Editing an antibody Fv against a Streptomyces LexA repressor DNA-binding domain-containing protein

This site on a Streptomyces LexA repressor DNA-binding domain-containing protein posed a problem of mixed chemistry. Methionine, leucine and alanine lay among charged side chains, beside a loop with exposed backbone. A binder had to cover the nonpolar surface while finding partners for the polar groups it took out of water.

Target sequence: MGGRAVMLIPHRTPDVEETMLPPDYQRIVAAVRQAARPVMARQVGEMLGVDVSVRAKLEPLRGRLVNRGWLRKLPDGRFTTRL

Starting antibody Fv: VH: EVQLVESGGGLVQPGGSLRLSCAASGYTFSRYWMNWVRQAPGKGLEWVGMINPLLDIRRYNQKFKDRFTISVDKSKNTLYLQMNSLRAEDTAVYYCARGVSINARSGFGYWGQGTLVTVSS VL: DIQMTQSPSSLSASVGDRVTITCRASKTISNYLAWYQQKPGKAPKLLIYSASTLQSGVPSRFSGSGSGTDFTLTISSLQPEDFATYYCQQSASLPWTFGQGTKVEIK

All structures and binding outcomes here came from computed predictions of the interface, and none was measured. H: and L: mark the binder's heavy and light chains, and target residues have no prefix. Numbering is sequential along each chain rather than by an antibody scheme.

In the starting model, CDR-H2 lay against the helix bearing R27, A30, A31 and Q34. H:W33 covered M47, L48 and G49, CDR-H3 gathered around E46, and the light chain reached E46, D51, V52 and R55. Each mutant was compared with the parent sequence, meaning the best design up to that point.

1. H:I57L in CDR-H2 and H:I102Y in CDR-H3 left predicted binding essentially unchanged. The leucine lay against R27 and L48, and the tyrosine against Q34 and M47, just as the isoleucines had. Elsewhere, H:L55 and H:R105 gained packing while H:R31 lost its hydrogen bond to the Q34 backbone. Both positions seemed to tolerate another bulky side chain, but neither edit was kept.

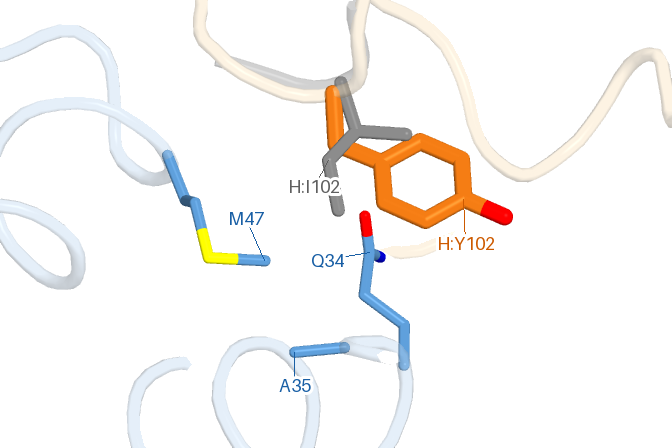
H:I102Y beside Q34, A35 and M47, with the old side chain gray, the new one orange and target residues blue. Only one of the repeated predictions is pictured each time, with dashes for its possible hydrogen bonds; a bond that most other predictions lack is treated as absent in the text.

2. H:R31F in CDR-H1, H:L54Y in CDR-H2 and H:R105K in CDR-H3 brought a large predicted loss. In the parent sequence, H:R31 and H:R105 hydrogen-bonded to the backbones of Q34 and V50, respectively, and H:L54 touched Q34. Phenylalanine's side chain cannot donate such a bond, but the mutant could not be placed reliably, so the cause remained uncertain. It was discarded.

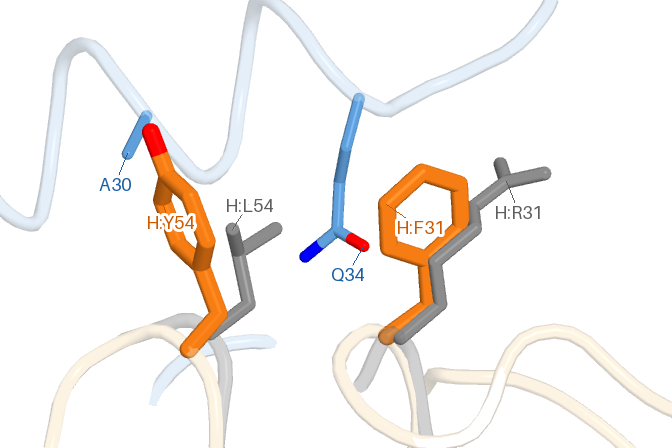
H:R31F and H:L54Y near A30 and Q34, overlaid on the parent's pose.

3. H:A104S in CDR-H3 was predicted to improve binding. Alanine had made a backbone-to-backbone hydrogen bond with E46. Serine kept it and also bonded to the E46 backbone through its hydroxyl, suggesting that a small polar group could satisfy the exposed main chain without crowding it. This mutant became the parent sequence.

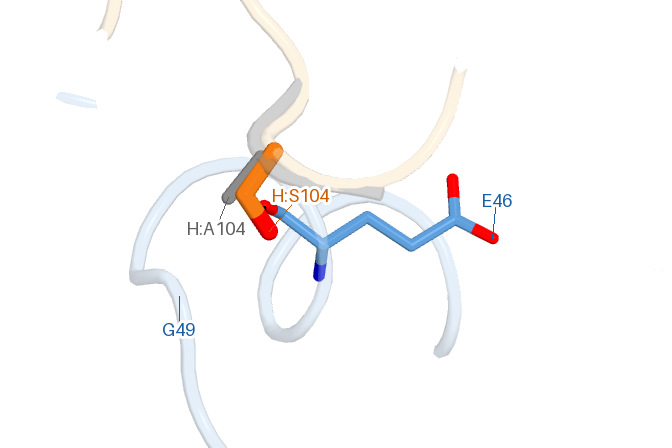
H:A104S with E46 and G49.

4. With H:R31W, H:I102S and the CDR-L1 edit L:Y32H, the mutant was far less likely to bind, by the model, and was dropped. H:R31 had bonded to Q34, H:I102 had covered Q34 and M47, and L:Y32 had bonded to E46 while resting against V52. No dependable structure emerged, although serine's small size may have left M47 poorly covered.

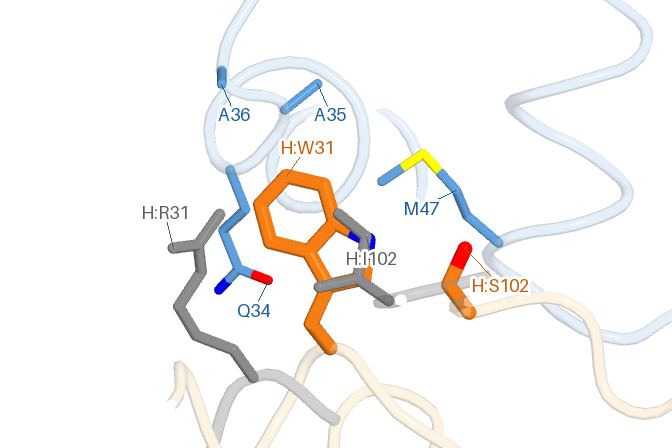
H:R31W and H:I102S near Q34, A35, A36 and M47.

5. H:L54Q, H:L55M and H:I57V, all in CDR-H2, sharply reduced predicted binding and were rejected. The original side chains had formed a nonpolar face against R27, A30, A31, Q34 and L48. Changing polarity, flexibility and length together may have spoiled that fit, but the modelled complex was too uncertain to show it.

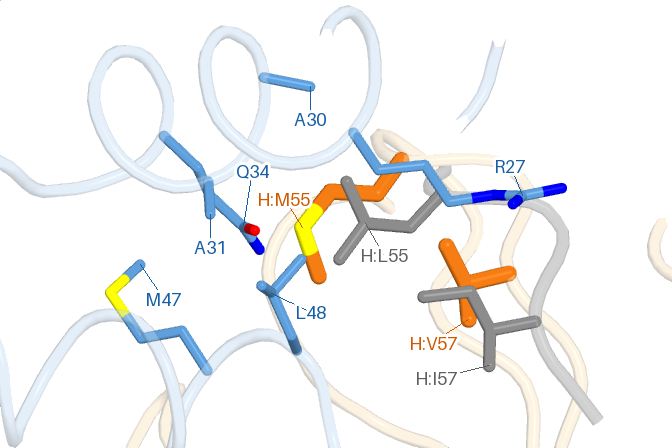
H:L55M and H:I57V among R27, A30, A31 and L48.

6. H:N103F in CDR-H3 made no appreciable difference to predicted binding. Asparagine had touched only E46, whereas the larger ring also reached Q43 and M47. Aromatic rings often pair well with methionine, yet broader contact alone was not enough here, and the parent sequence stayed as it was.

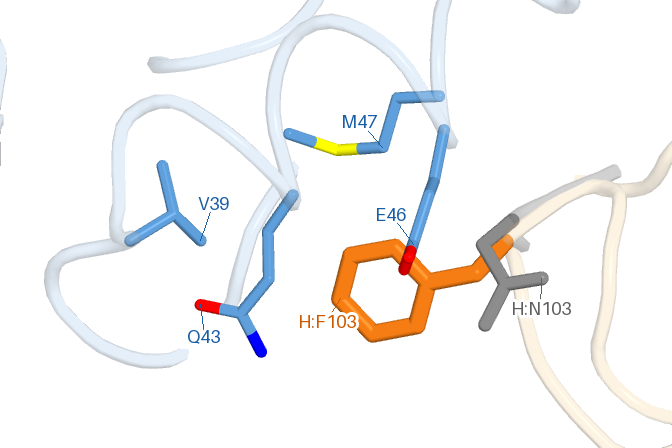
H:N103F beside V39, Q43, E46 and M47.

7. When H:N103F was paired with H:F108L, also in CDR-H3, predicted binding was again about unchanged. H:F103 met Q43, E46 and M47 as before, while neither H:F108 nor its replacement made lasting contact with the target. The pair was not adopted.

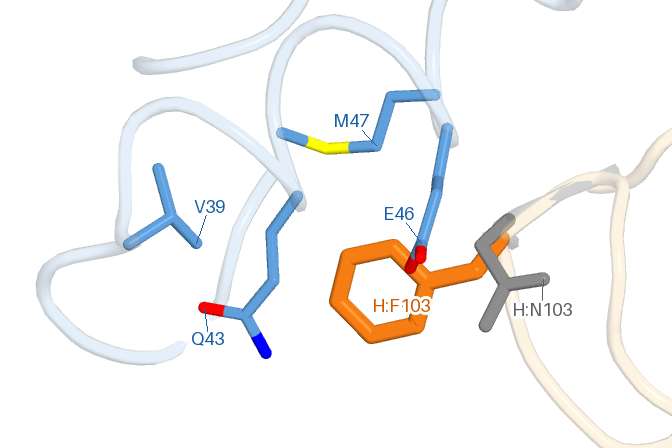
H:N103F in the double mutant, with V39, Q43, E46 and M47.

8. H:R31Y, H:N103L and H:R105Y were predicted to impair binding severely and were set aside. The arginines had bonded to the backbones of Q34 and V50, and H:N103 had touched E46. Rigid tyrosines may have been unable to reproduce those bonds, though there was no trustworthy structure in which to check.

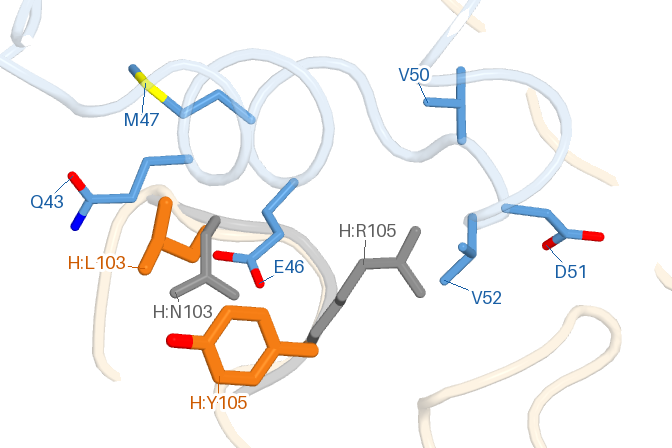
H:R105Y and H:N103L near Q43, E46, M47, V50 and V52.

9. H:V100L and H:N103F in CDR-H3, with L:L94S in CDR-L3, gave a predicted gain. H:F103 exchanged asparagine's contact with E46 for a largely nonpolar patch formed by A35, V39, Q43 and M47. L:S94 gave up leucine's packing against D51 but kept the backbone hydrogen bond, and H:L100, like the valine, made no persistent target contact.

Nearby, H:W33 moved its hydrogen bond from the M47 backbone to that of E46, H:N52 bonded to M47, and CDR-H2 lost its bonds to R27. Since H:N103F alone had been neutral, at least one companion edit probably mattered, perhaps by reshaping CDR-H3 or removing a greasy group from beside charged D51. All three entered the parent sequence.

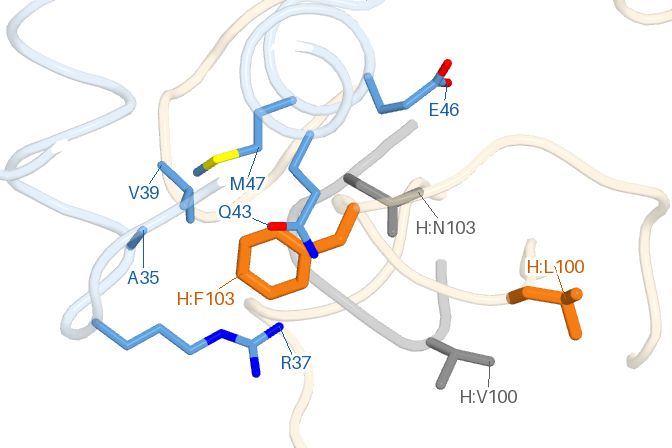
H:N103F and H:V100L with A35, V39, Q43, E46 and M47.

10. After H:L54K, H:I57M and L:Y32G, predicted binding was greatly reduced, so the parent sequence stood. H:L54 had touched Q34, H:I57 had touched L48, and L:Y32 had lain against V52 while bonding to R55. Glycine could fill neither of the tyrosine's roles, but with the mutant's placement unresolved, no single edit could be blamed.

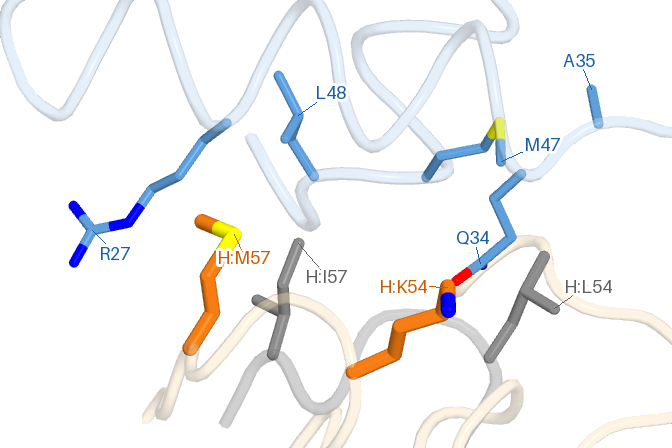
H:I57M and H:L54K near R27, Q34, M47 and L48.

11. H:L55M, H:I57Q and H:F103S produced a steep predicted loss and were not retained. The replaced side chains had covered much of the site's nonpolar surface, including A31, A35, V39, M47 and L48. Glutamine and serine plausibly suited it less well, although the model offered no reliable new contacts.

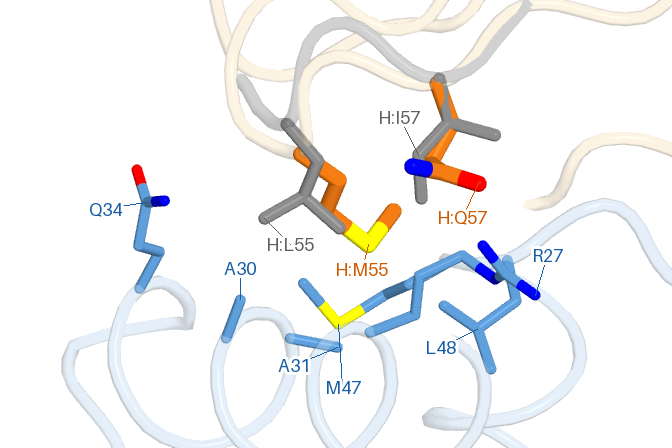
H:L55M and H:I57Q overlaid on the parent's pose, near R27, A31, M47 and L48.

12. H:G99L and H:R105N, both in CDR-H3, made the antibody more likely to bind, by the model. H:R105 had formed a salt bridge with E46 and bonded to the V50 backbone, but it also sat close to the positively charged R55. Asparagine simply rested against E46. H:L99, like the glycine, had no stable target contact, while hydrogen bonds returned between H:R31 and Q34, H:W33 and M47, and H:L55 and R27.

Relief of charge repulsion may have helped, as may a stiffer loop without glycine. Neither edit was tested alone, and uncharged H:Y105 had been part of a losing combination, so charge removal was no guarantee. Both edits were carried forward.

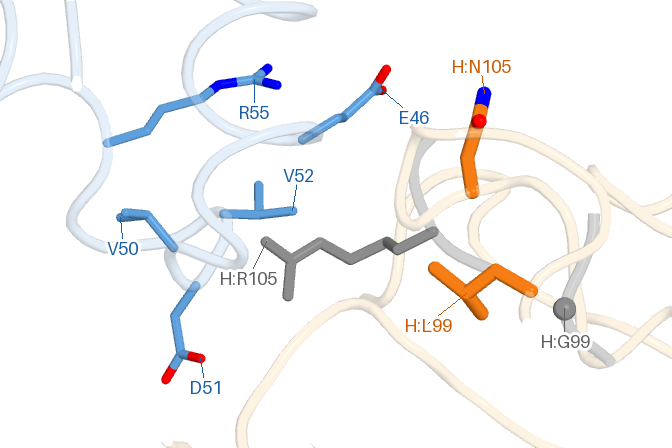
H:R105N and H:G99L with E46, V50, V52 and R55.

13. H:R31E, the CDR-H2 edit H:R59H and H:F103Q led to a large predicted loss and were discarded. H:E31 bonded to Q34 through its own backbone, where arginine had used its side chain. The shorter H:H59 still reached the backbone of G49 but no longer that of L48. H:Q103 gained a hydrogen bond to E46 but left Q43 and M47, and the new bond apparently could not offset the combined losses.

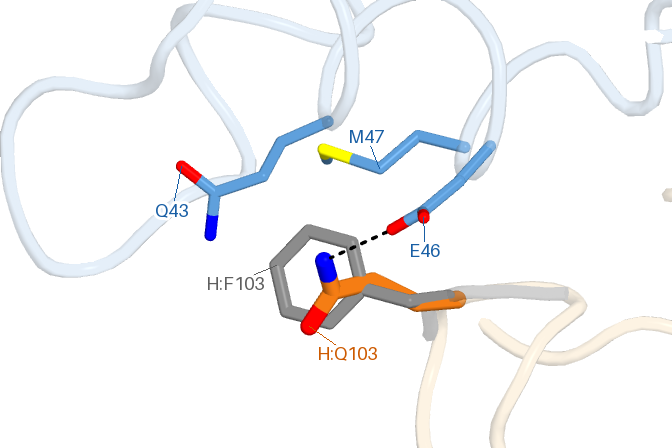
H:F103Q beside Q43, E46 and M47.

14. H:F108L alone left predicted binding much the same. Neither side chain engaged the target consistently, which agreed with mutant 7 and suggested that this ring was dispensable. The parent sequence kept its phenylalanine.

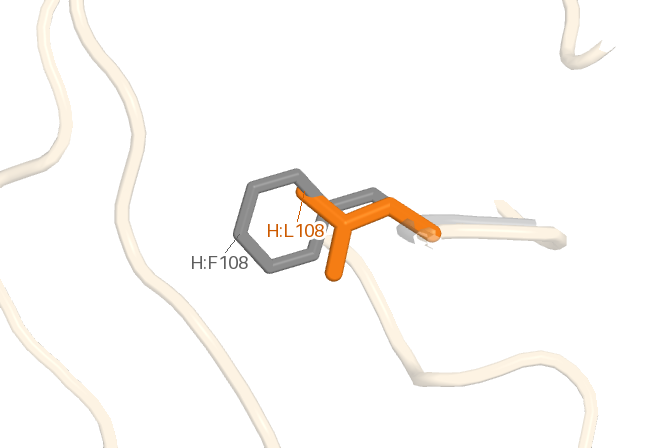
H:F108L, with no target residue near enough to be drawn.

15. H:W33K in CDR-H1, H:D56F in CDR-H2 and H:I102R were predicted to impair binding greatly. Lysine bonded to the E46 backbone instead of M47 and lost tryptophan's packing against L48 and G49. H:F56 lost the backbone bond to R27, and H:R102 bonded to the backbones of Q34 and A35 but left M47. Trading nonpolar cover for charged groups, which are costly to take out of water, probably hurt. None was kept.

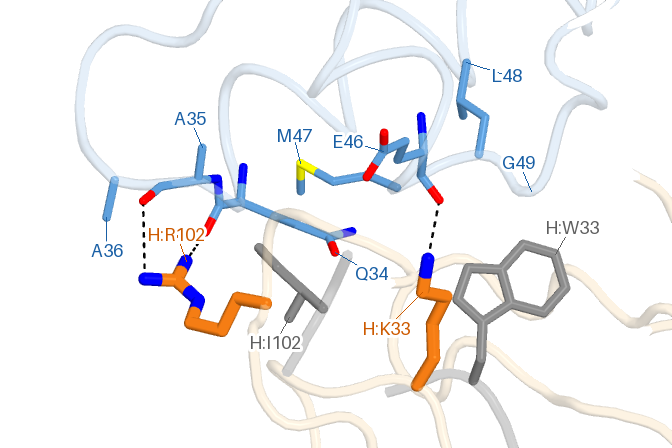
H:I102R and H:W33K near Q34, A35, E46, M47, L48 and G49.

16. H:W33A reduced predicted binding and was rejected. Tryptophan had donated a hydrogen bond to the M47 backbone while its flat ring covered L48 and G49, and alanine held no lasting contact. This single edit isolated the tryptophan's contribution, though it could not separate the bond from the packing.

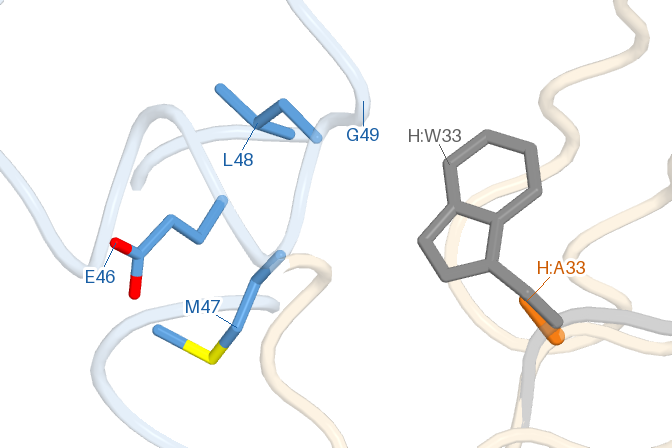
H:W33A with E46, M47, L48 and G49.

The best design overall was mutant 12, which carried H:G99L, H:V100L, H:N103F, H:A104S, H:R105N and L:L94S. By the model, it was far more likely to bind than the starting antibody, and its interface was predicted with confidence.

Final sequence: VH: EVQLVESGGGLVQPGGSLRLSCAASGYTFSRYWMNWVRQAPGKGLEWVGMINPLLDIRRYNQKFKDRFTISVDKSKNTLYLQMNSLRAEDTAVYYCARLLSIFSNSGFGYWGQGTLVTVSS VL: DIQMTQSPSSLSASVGDRVTITCRASKTISNYLAWYQQKPGKAPKLLIYSASTLQSGVPSRFSGSGSGTDFTLTISSLQPEDFATYYCQQSASSPWTFGQGTKVEIK

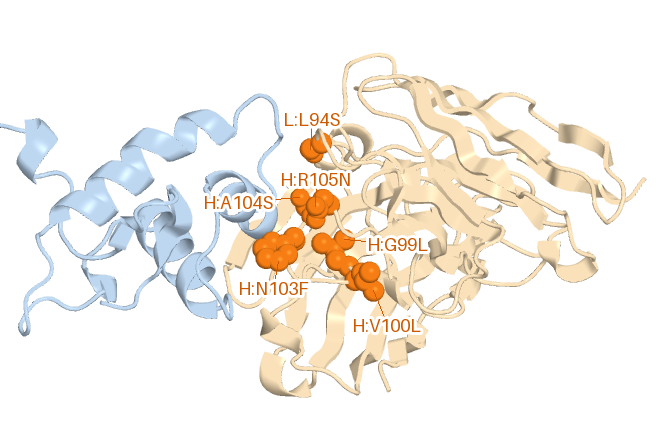
The whole final complex, with the target pale blue, the binder pale orange and side chains that differ from the start as orange spheres.

The predictions favored a binder that covered the surface around M47 and L48 with bulky nonpolar side chains and hydrogen-bonded to the neighboring backbone. The clearest evidence supported tryptophan at H:33 and a small polar serine at H:104, although the serine's extra bond was absent from the final model. Combined edits suggested keeping aliphatic residues at H:54, H:55 and H:57, a large uncharged residue at H:102, and phenylalanine at H:103 with its companions H:L100 and L:S94.

Around that center, the favored design used H:R31 and H:R59 to reach target backbone, L:Y32 to span E46, V52 and R55, and CDR-L3 to bond with D51 and V52. It placed neutral H:N105 beside E46, accompanied by H:L99 within the loop. The predictions argued against shrinking H:W33 and, less directly, against replacing the backbone-binding H:R31 and H:R59 or making the nonpolar contacts polar or charged, even where new hydrogen bonds appeared.